Interviewer: The target is Protein NO VEIN C-terminal domain-containing protein, from Bacteroidota.

Target sequence: MKSVSFEIPTEQLNKLLEMYPNKGKNSDVGNIAVMVAELYFKSLDPDSIFTRGSIDLQVTSKGRTENYEIKGTEDADIAWAKLKVSSRQCYDELVAGMILIRVTNIRNAKVILHFMKYGEDFTMVEEPRWSIKKVSNK

Starting minibinder: QPPVSPLEFKQLLERPAEQAEEDGLGEGADADDDEDLSVAERRRLLGRRASPEQRRAYKERLLRIARSALQ

Computed backbone of the complex, before any changes:
């Protein structure tokens, strides 16, 4: 697992927090995490191009394109128990080699980006659940 | 020196506003805040719920914040 400490300038952090202000709200955490990853990649290559679509983040740098799953947390550590995948598409992409970036310490100037690969750094276990359906007697 | 210039940062902040318009995201039009969802999945779910007024309000807020990054 490659883990990178990254520091966000205070003025830039304050704008991210103004844009996504709700502590504990998963959509705000996720949106900040993607922006933090973009800042990190820009710091490595100022000519990086980012695309968001069916994938959380696609980065094109130096003629190569990579897809990333981005999962943020306000926790200082990885918080393994909170890491879940909700779709078969995302599961299949991770199994096929898409990198998961876990961004910890969200909302602080110092964050850590953990680059994780299926099989090397994590595995996935199916968690079935039951849906309650209306009886089909009509 | 900061790793990203103020202009580059403003451009990065503008990207969510452009994406929100394409996805139909809107101010206050929240759907599911499930931690299990990816960022992309959440955008797809939220994009079905916003009124035109909510979409305009959201884009305007994001652009205002992005523009403020340059002063």
């Amino acid at each position: 697992m490659k883990s990178v400490s990254f520091e966000i300038p205070t003025e830039q952090l304050n704008k991210l927090l103004e844009m996504y202000p709700n502590k504990g709200k998963n959509s705000d955490v996720g949106n900040i995490a993607v922006m933090v990853a973009e800042l990190y990649f820009k710091s490595l290559d100022p000519d990086s191009i980012f695309t968001r679509g069916s994938i959380d983040l696609q980065v094109t740098s130096k003629g190569r394109t990579e897809n990333y799953e981005i999962k943020g947390t306000e926790d200082a550590d990885i918080a393994w128990a909170k890491l879940k995948v909700s779709s078969r598409q995302c599961y299949d992409e991770l199994v096929a080699g898409m990198i998961l970036i876990r961004v910890t310490n969200i909302r602080n100037a110092k964050v850590i980006l953990h680059f994780m690969k299926y099989g090397e750094d994590f595995t996935m276990v199916e968690e079935p659940r039951w849906s309650i359906k209306k009886v089909s007697n009509k | 020196q900061p790793p990203v210039s103020p202009l580059e940062f403003k451009q990065l902040l503008e990207r969510p506003a452009e994406q929100a318009e394409e996805d139909g995201l809107g101010e206050g039009a929240d759907a599911d805040d499930d931690e299990d969802l990816s960022v992309a999945e959440r955008r797809r779910l939220l994009g079905r719920r916003a009124s035109p007024e909510q979409r305009r309000a959201y884009k305007e807020r994001l652009l205002r914040i992005a523009r403020s990054a340059l002063q």

Designer: The structures and binding effects discussed here are computed rather than measured, and may be mistaken.

Interviewer: The first candidate is L37H. How does it fare?

Designer: It is a far poorer predicted binder than the start. The binder's Leu37, in the loop before helix 2, only grazes the target's Lys71 and Ser86. With the more polar histidine, the complex cannot be placed reliably. Such light contacts don't explain the loss, though leucine may help shape the loop.

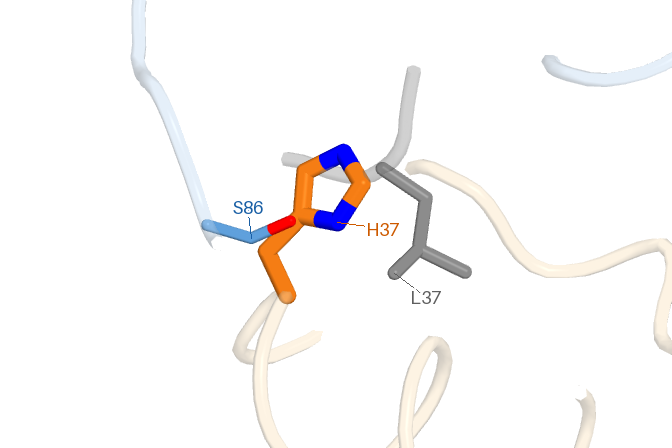
L37H overlaid on the earlier pose near target Ser86, with the old side chain gray, the new one orange and target residues blue. Each close-up shows one of several predicted models, with close polar atoms joined by dashes; the text follows the consensus of the predictions, so the two can differ.

Interviewer: What about F9Y+I65V?

Designer: The modelled interface deteriorates sharply, and no dependable binding arrangement emerges. Phe9, on binder helix 1, rests against the target's Gln12, Lys15, Leu16 and Leu39, while Ile65, on helix 3, lies against its Glu18 and Met19. Tyrosine adds a hydroxyl to a largely greasy contact and valine shortens the reach of the other, so either could be responsible.

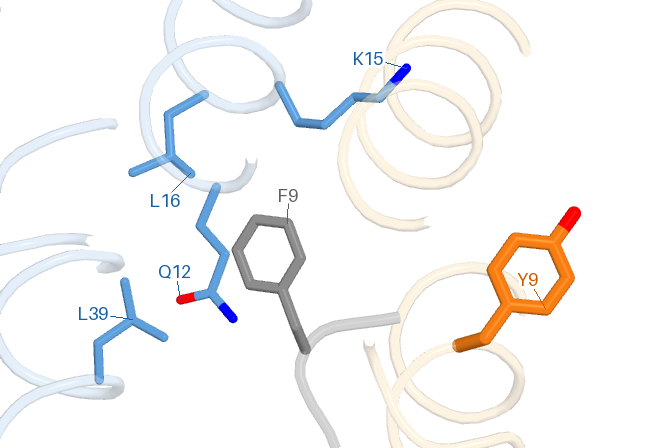
F9Y overlaid on the earlier pose, with target Gln12, Lys15, Leu16 and Leu39.

Interviewer: And P16L?

Designer: That gives a better predicted binder and becomes the running best. Pro16 in helix 1 touches the target's Met35. Leucine meets Met19 instead, and the binder's Leu13 gives up its own contact with Met35. A larger nonpolar side chain probably suits this methionine-rich surface, and removing proline may also steady the helix.

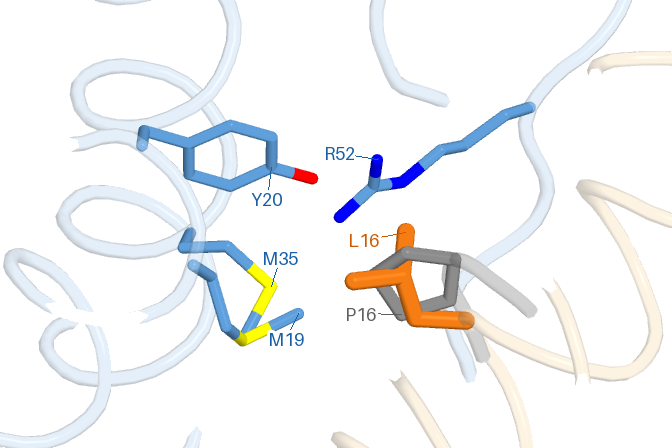
P16L with target Met19, Tyr20, Met35 and Arg52.

Interviewer: What does L25E do on top of that?

Designer: It is expected to hurt, so Leu25 stays. Neither residue at this loop position holds a lasting contact with the target. Elsewhere, the binder's Arg15 gains a salt bridge to target Glu38 but comes close to the like-charged Arg52, and the binder's Arg43 trades a hydrogen bond to the Gly53 backbone for one to Asn31. Any effect of the added charge seems indirect.

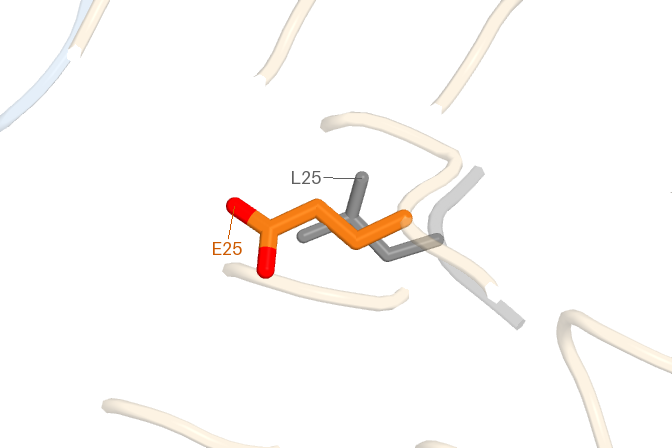
L25E, with no target residue near enough to be drawn.

Interviewer: How about L46Q?

Designer: The modelled interface improves, and this is the new running best. Position 46, on helix 2, doesn't consistently reach the target with either side chain. The binder's Leu16 now contacts target Met35 as well, while Arg43 loses its bond to the Gly53 backbone. Glutamine may suit a solvent-exposed spot better than leucine, but the contacts offer no clear cause.

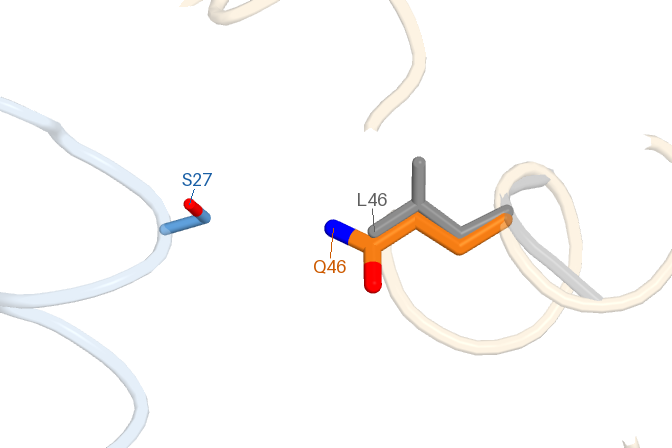
L46Q with target Ser27.

Interviewer: Next is S5Q+E35P.

Designer: Together they are expected to help, and both join the running best. Binder position 5, in the opening loop, just brushes target Gln12 before and after. Glu35, in the long central loop, skims the target's Asn26 and Lys82, and proline keeps only the touch on Asn26. Nearby, the binder's Asp30 gains a hydrogen bond to target Ser27. Proline might stiffen the loop usefully, but the credit can't be divided between the mutations.

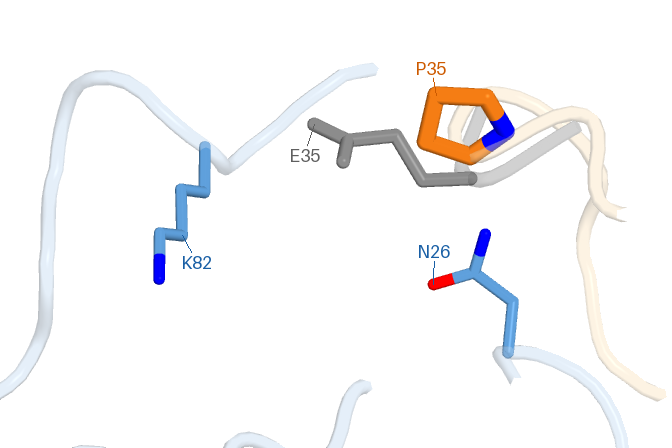
E35P with target Asn26 and Lys82.

Interviewer: What happens with E41K?

Designer: The result is a poorer predicted binder, and it is dropped. Glu41 on helix 2 hydrogen-bonds to the target's loop residues Ser86 and Ser87. Lysine finds no regular partner, and the Asp30 bond to Ser27 goes too. A carboxylate can accept hydrogen bonds from serines, whereas lysine's charged tip can only donate, which likely explains the loss.

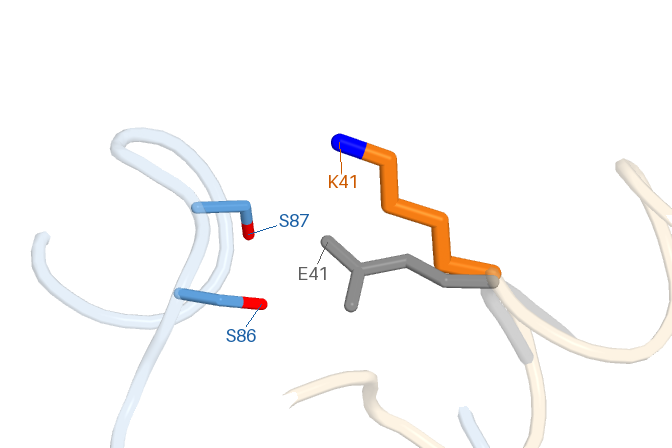
E41K with target Ser86 and Ser87.

Interviewer: And G28Y+D36S?

Designer: Here the modelled interface deteriorates greatly, so neither is kept. Both lie in the binder's central loop, where position 28 stays clear of the target. Asp36 leans on target Lys84 and hydrogen-bonds through its backbone to Ser86. Serine keeps those contacts and adds more with Ser86, though Asp30 loses its bond to Ser27. The pair removes both a flexible glycine and a negative charge beside a lysine, and either could matter.

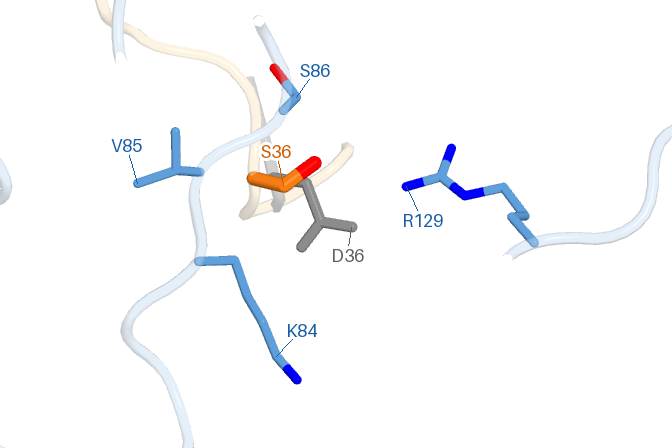
D36S with target Lys84, Val85, Ser86 and Arg129.

Interviewer: Then what does G28Y do alone?

Designer: It is expected to hurt as well, though less than the pair, and Gly28 stays. Tyrosine gains no hold on the target, so the cost may lie in restricting a backbone that glycine lets bend. The comparison suggests that D36S adds harm of its own, perhaps by removing the charge near Lys84.

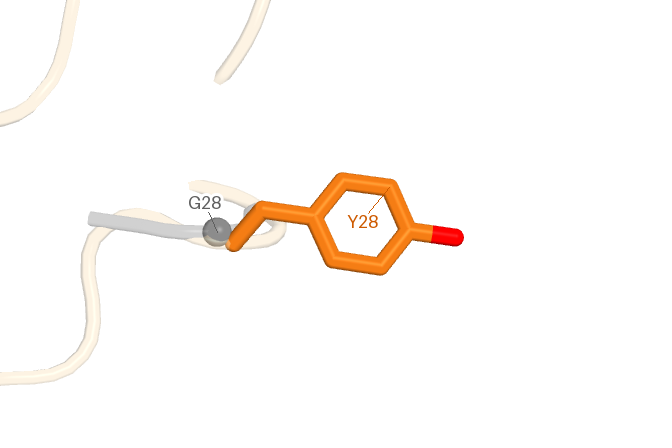
G28Y, with no target residue within drawing range.

Interviewer: What about E8W?

Designer: It makes a much poorer predicted binder and is set aside. Glu8 on helix 1 lightly touches the target's Lys42 and Pro46. Tryptophan settles against Leu39 and Lys42, but the binder's Val4 loses both its contact with Leu39 and its backbone hydrogen bond to Gln12, and Gln1 leaves target Leu44. The bulky ring appears to displace the binder's opening segment, and gains elsewhere, such as Leu12 reaching target Met35, don't compensate.

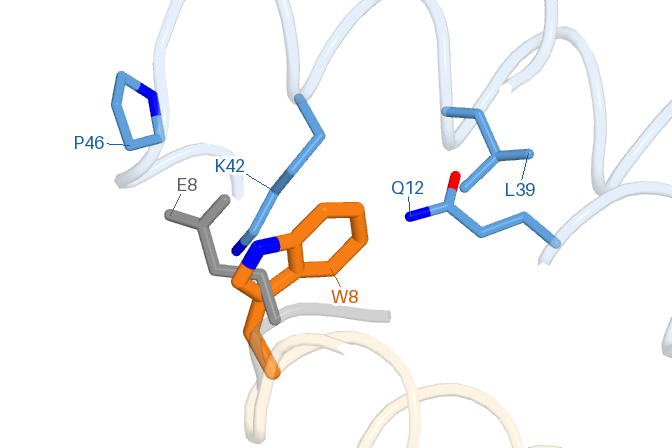
E8W with target Gln12, Leu39, Lys42 and Pro46.

Interviewer: And the neighbouring F9W?

Designer: That is expected to hurt badly, so Phe9 remains. In the running best it nestles against the target's Gln12, Lys15 and Leu39. Tryptophan reaches Leu16 and Met35 too, while the distant Asp30 bond to Ser27 disappears. The wider contact doesn't account for the outcome. Since the tyrosine-containing candidate also fares poorly in the predictions, the site may best fit a plain phenyl ring.

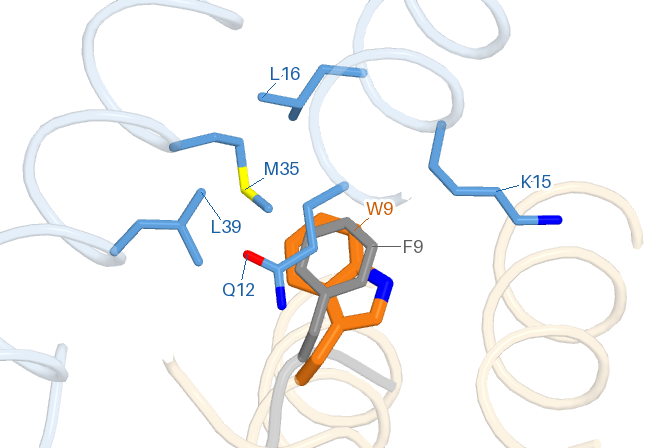
F9W with target Gln12, Lys15, Leu16, Met35 and Leu39.

Interviewer: How does P2H+G28Y turn out?

Designer: The modelled interface deteriorates, leaving the running best as it is. Pro2, in the binder's opening loop, makes glancing contact with target Ser43. Histidine forms a backbone-to-backbone hydrogen bond there, while Tyr28 again stays off the target. G28Y is unfavorable by itself, so it could account for the decline.

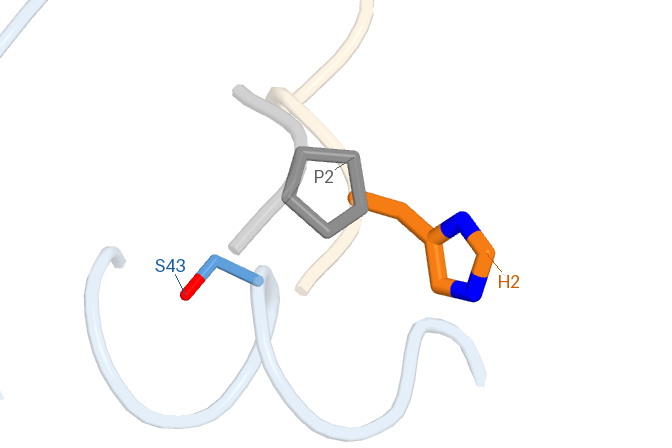
P2H with target Ser43, in the paired candidate.

Interviewer: And P2H by itself?

Designer: Predicted binding is essentially unchanged, and it isn't adopted. The bond to Ser43 forms again, plausibly because histidine has the backbone NH that proline lacks, but the binder's Gln1 loses contact with target Leu44. These may offset each other, and the result points to G28Y as the problem in the pair.

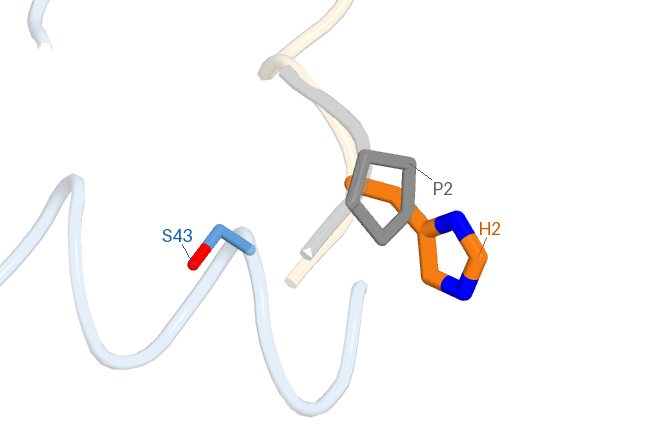
P2H alone, with target Ser43.

Interviewer: What does A40L do?

Designer: The modelled interface holds about level, so Ala40 stays. This helix 2 residue sits against the target's Ser54 and Ile55, with its backbone hydrogen-bonded to Asp56. Leucine preserves all that without finding new partners, and the binder's Asp33 slips off target Lys25. There seems to be room for bulk but little reward for it.

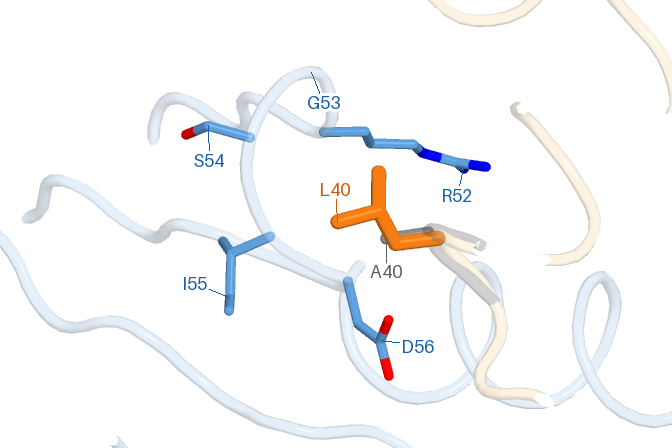
A40L with target Arg52, Gly53, Ser54, Ile55 and Asp56.

Interviewer: And A40L+L62H?

Designer: That is a far poorer predicted binder and isn't carried forward. Leu40 behaves as before, so suspicion falls on L62H in helix 3. Leu62 lies against target Met19, and although histidine still touches it, a polar ring is probably a worse partner for methionine. Salt bridges from the binder's Arg15 and Glu22 to target Glu38 and Arg52 appear without rescuing it, and the Asp30 bond to Ser27 is lost.

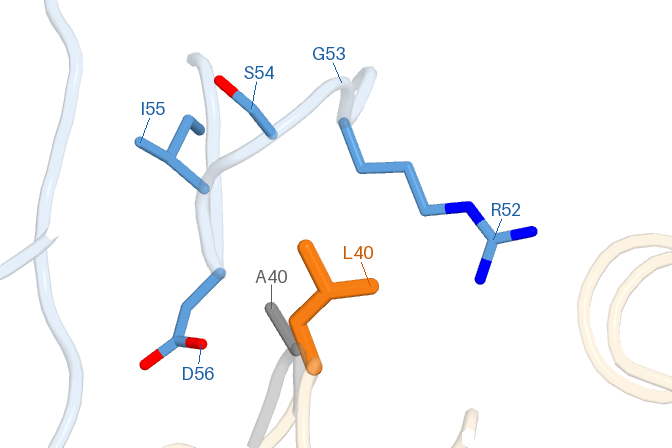
A40L in the paired candidate, with target Arg52, Gly53, Ser54, Ile55 and Asp56.

Interviewer: What about A40H?

Designer: It is expected to make little difference, and alanine is retained. Histidine keeps the old contacts and adds hydrogen bonds to the target's Asp56 and the backbone of Ser54. The binder's Ser38 also bonds to target Glu69, while Asp33 again leaves Lys25. The new bonds may merely replace ones made with water. What all these residues share at position 40 is the backbone bond and the contact with Ser54 and Ile55.

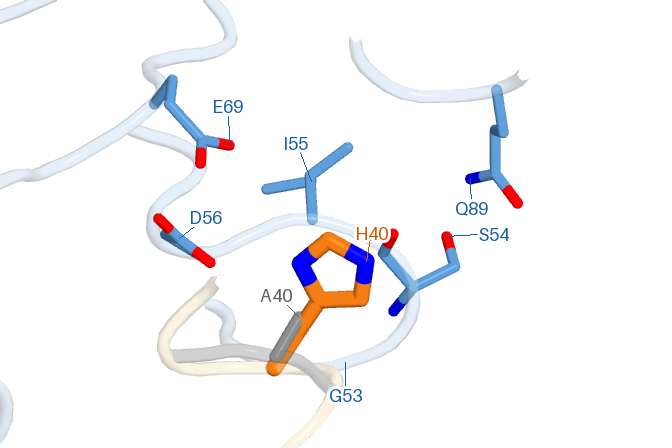
A40H with target Gly53, Ser54, Ile55, Asp56, Glu69 and Gln89.

Interviewer: Which design comes out best overall?

Designer: The one carrying S5Q+P16L+E35P+L46Q. It is a far better predicted binder than the start, with a confidently modelled interface.

Final sequence: QPPVQPLEFKQLLERLAEQAEEDGLGEGADADDDPDLSVAERRRLQGRRASPEQRRAYKERLLRIARSALQ

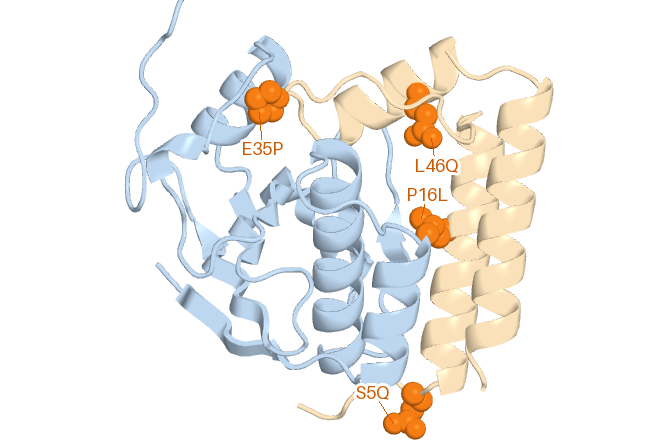
The whole final complex, with the target pale blue, the binder pale orange and side chains that differ from the start as orange spheres.

Interviewer: So what does this target want from a binder?

Designer: The predictions favor well-fitted nonpolar side chains against its helices. That means the binder's Val4 and Phe9 near target Leu39, Leu13, Leu62 and Ile65 around Met19, and Leu16 spanning Met19 and Met35.

Along the target's loops they favor polar partners. The binder's Asp30 and Asp33 engage the stretch from Lys25 to Ser27, Asp36 sits by Lys84, and Glu41 bonds to Ser86 and Ser87. The backbones of Val39 and Ala40 hold target Asp56, and position 40 tolerates alanine, leucine or histidine. Leu25, Gly28 and Leu37 appear worth keeping despite little direct contact, and Gln46 is preferred to leucine.

They argue against tryptophan at binder positions 8 or 9, lysine at 41, and probably histidine at 62 or serine at 36. Extra contacts alone don't make a better predicted binder, especially when they unseat existing ones.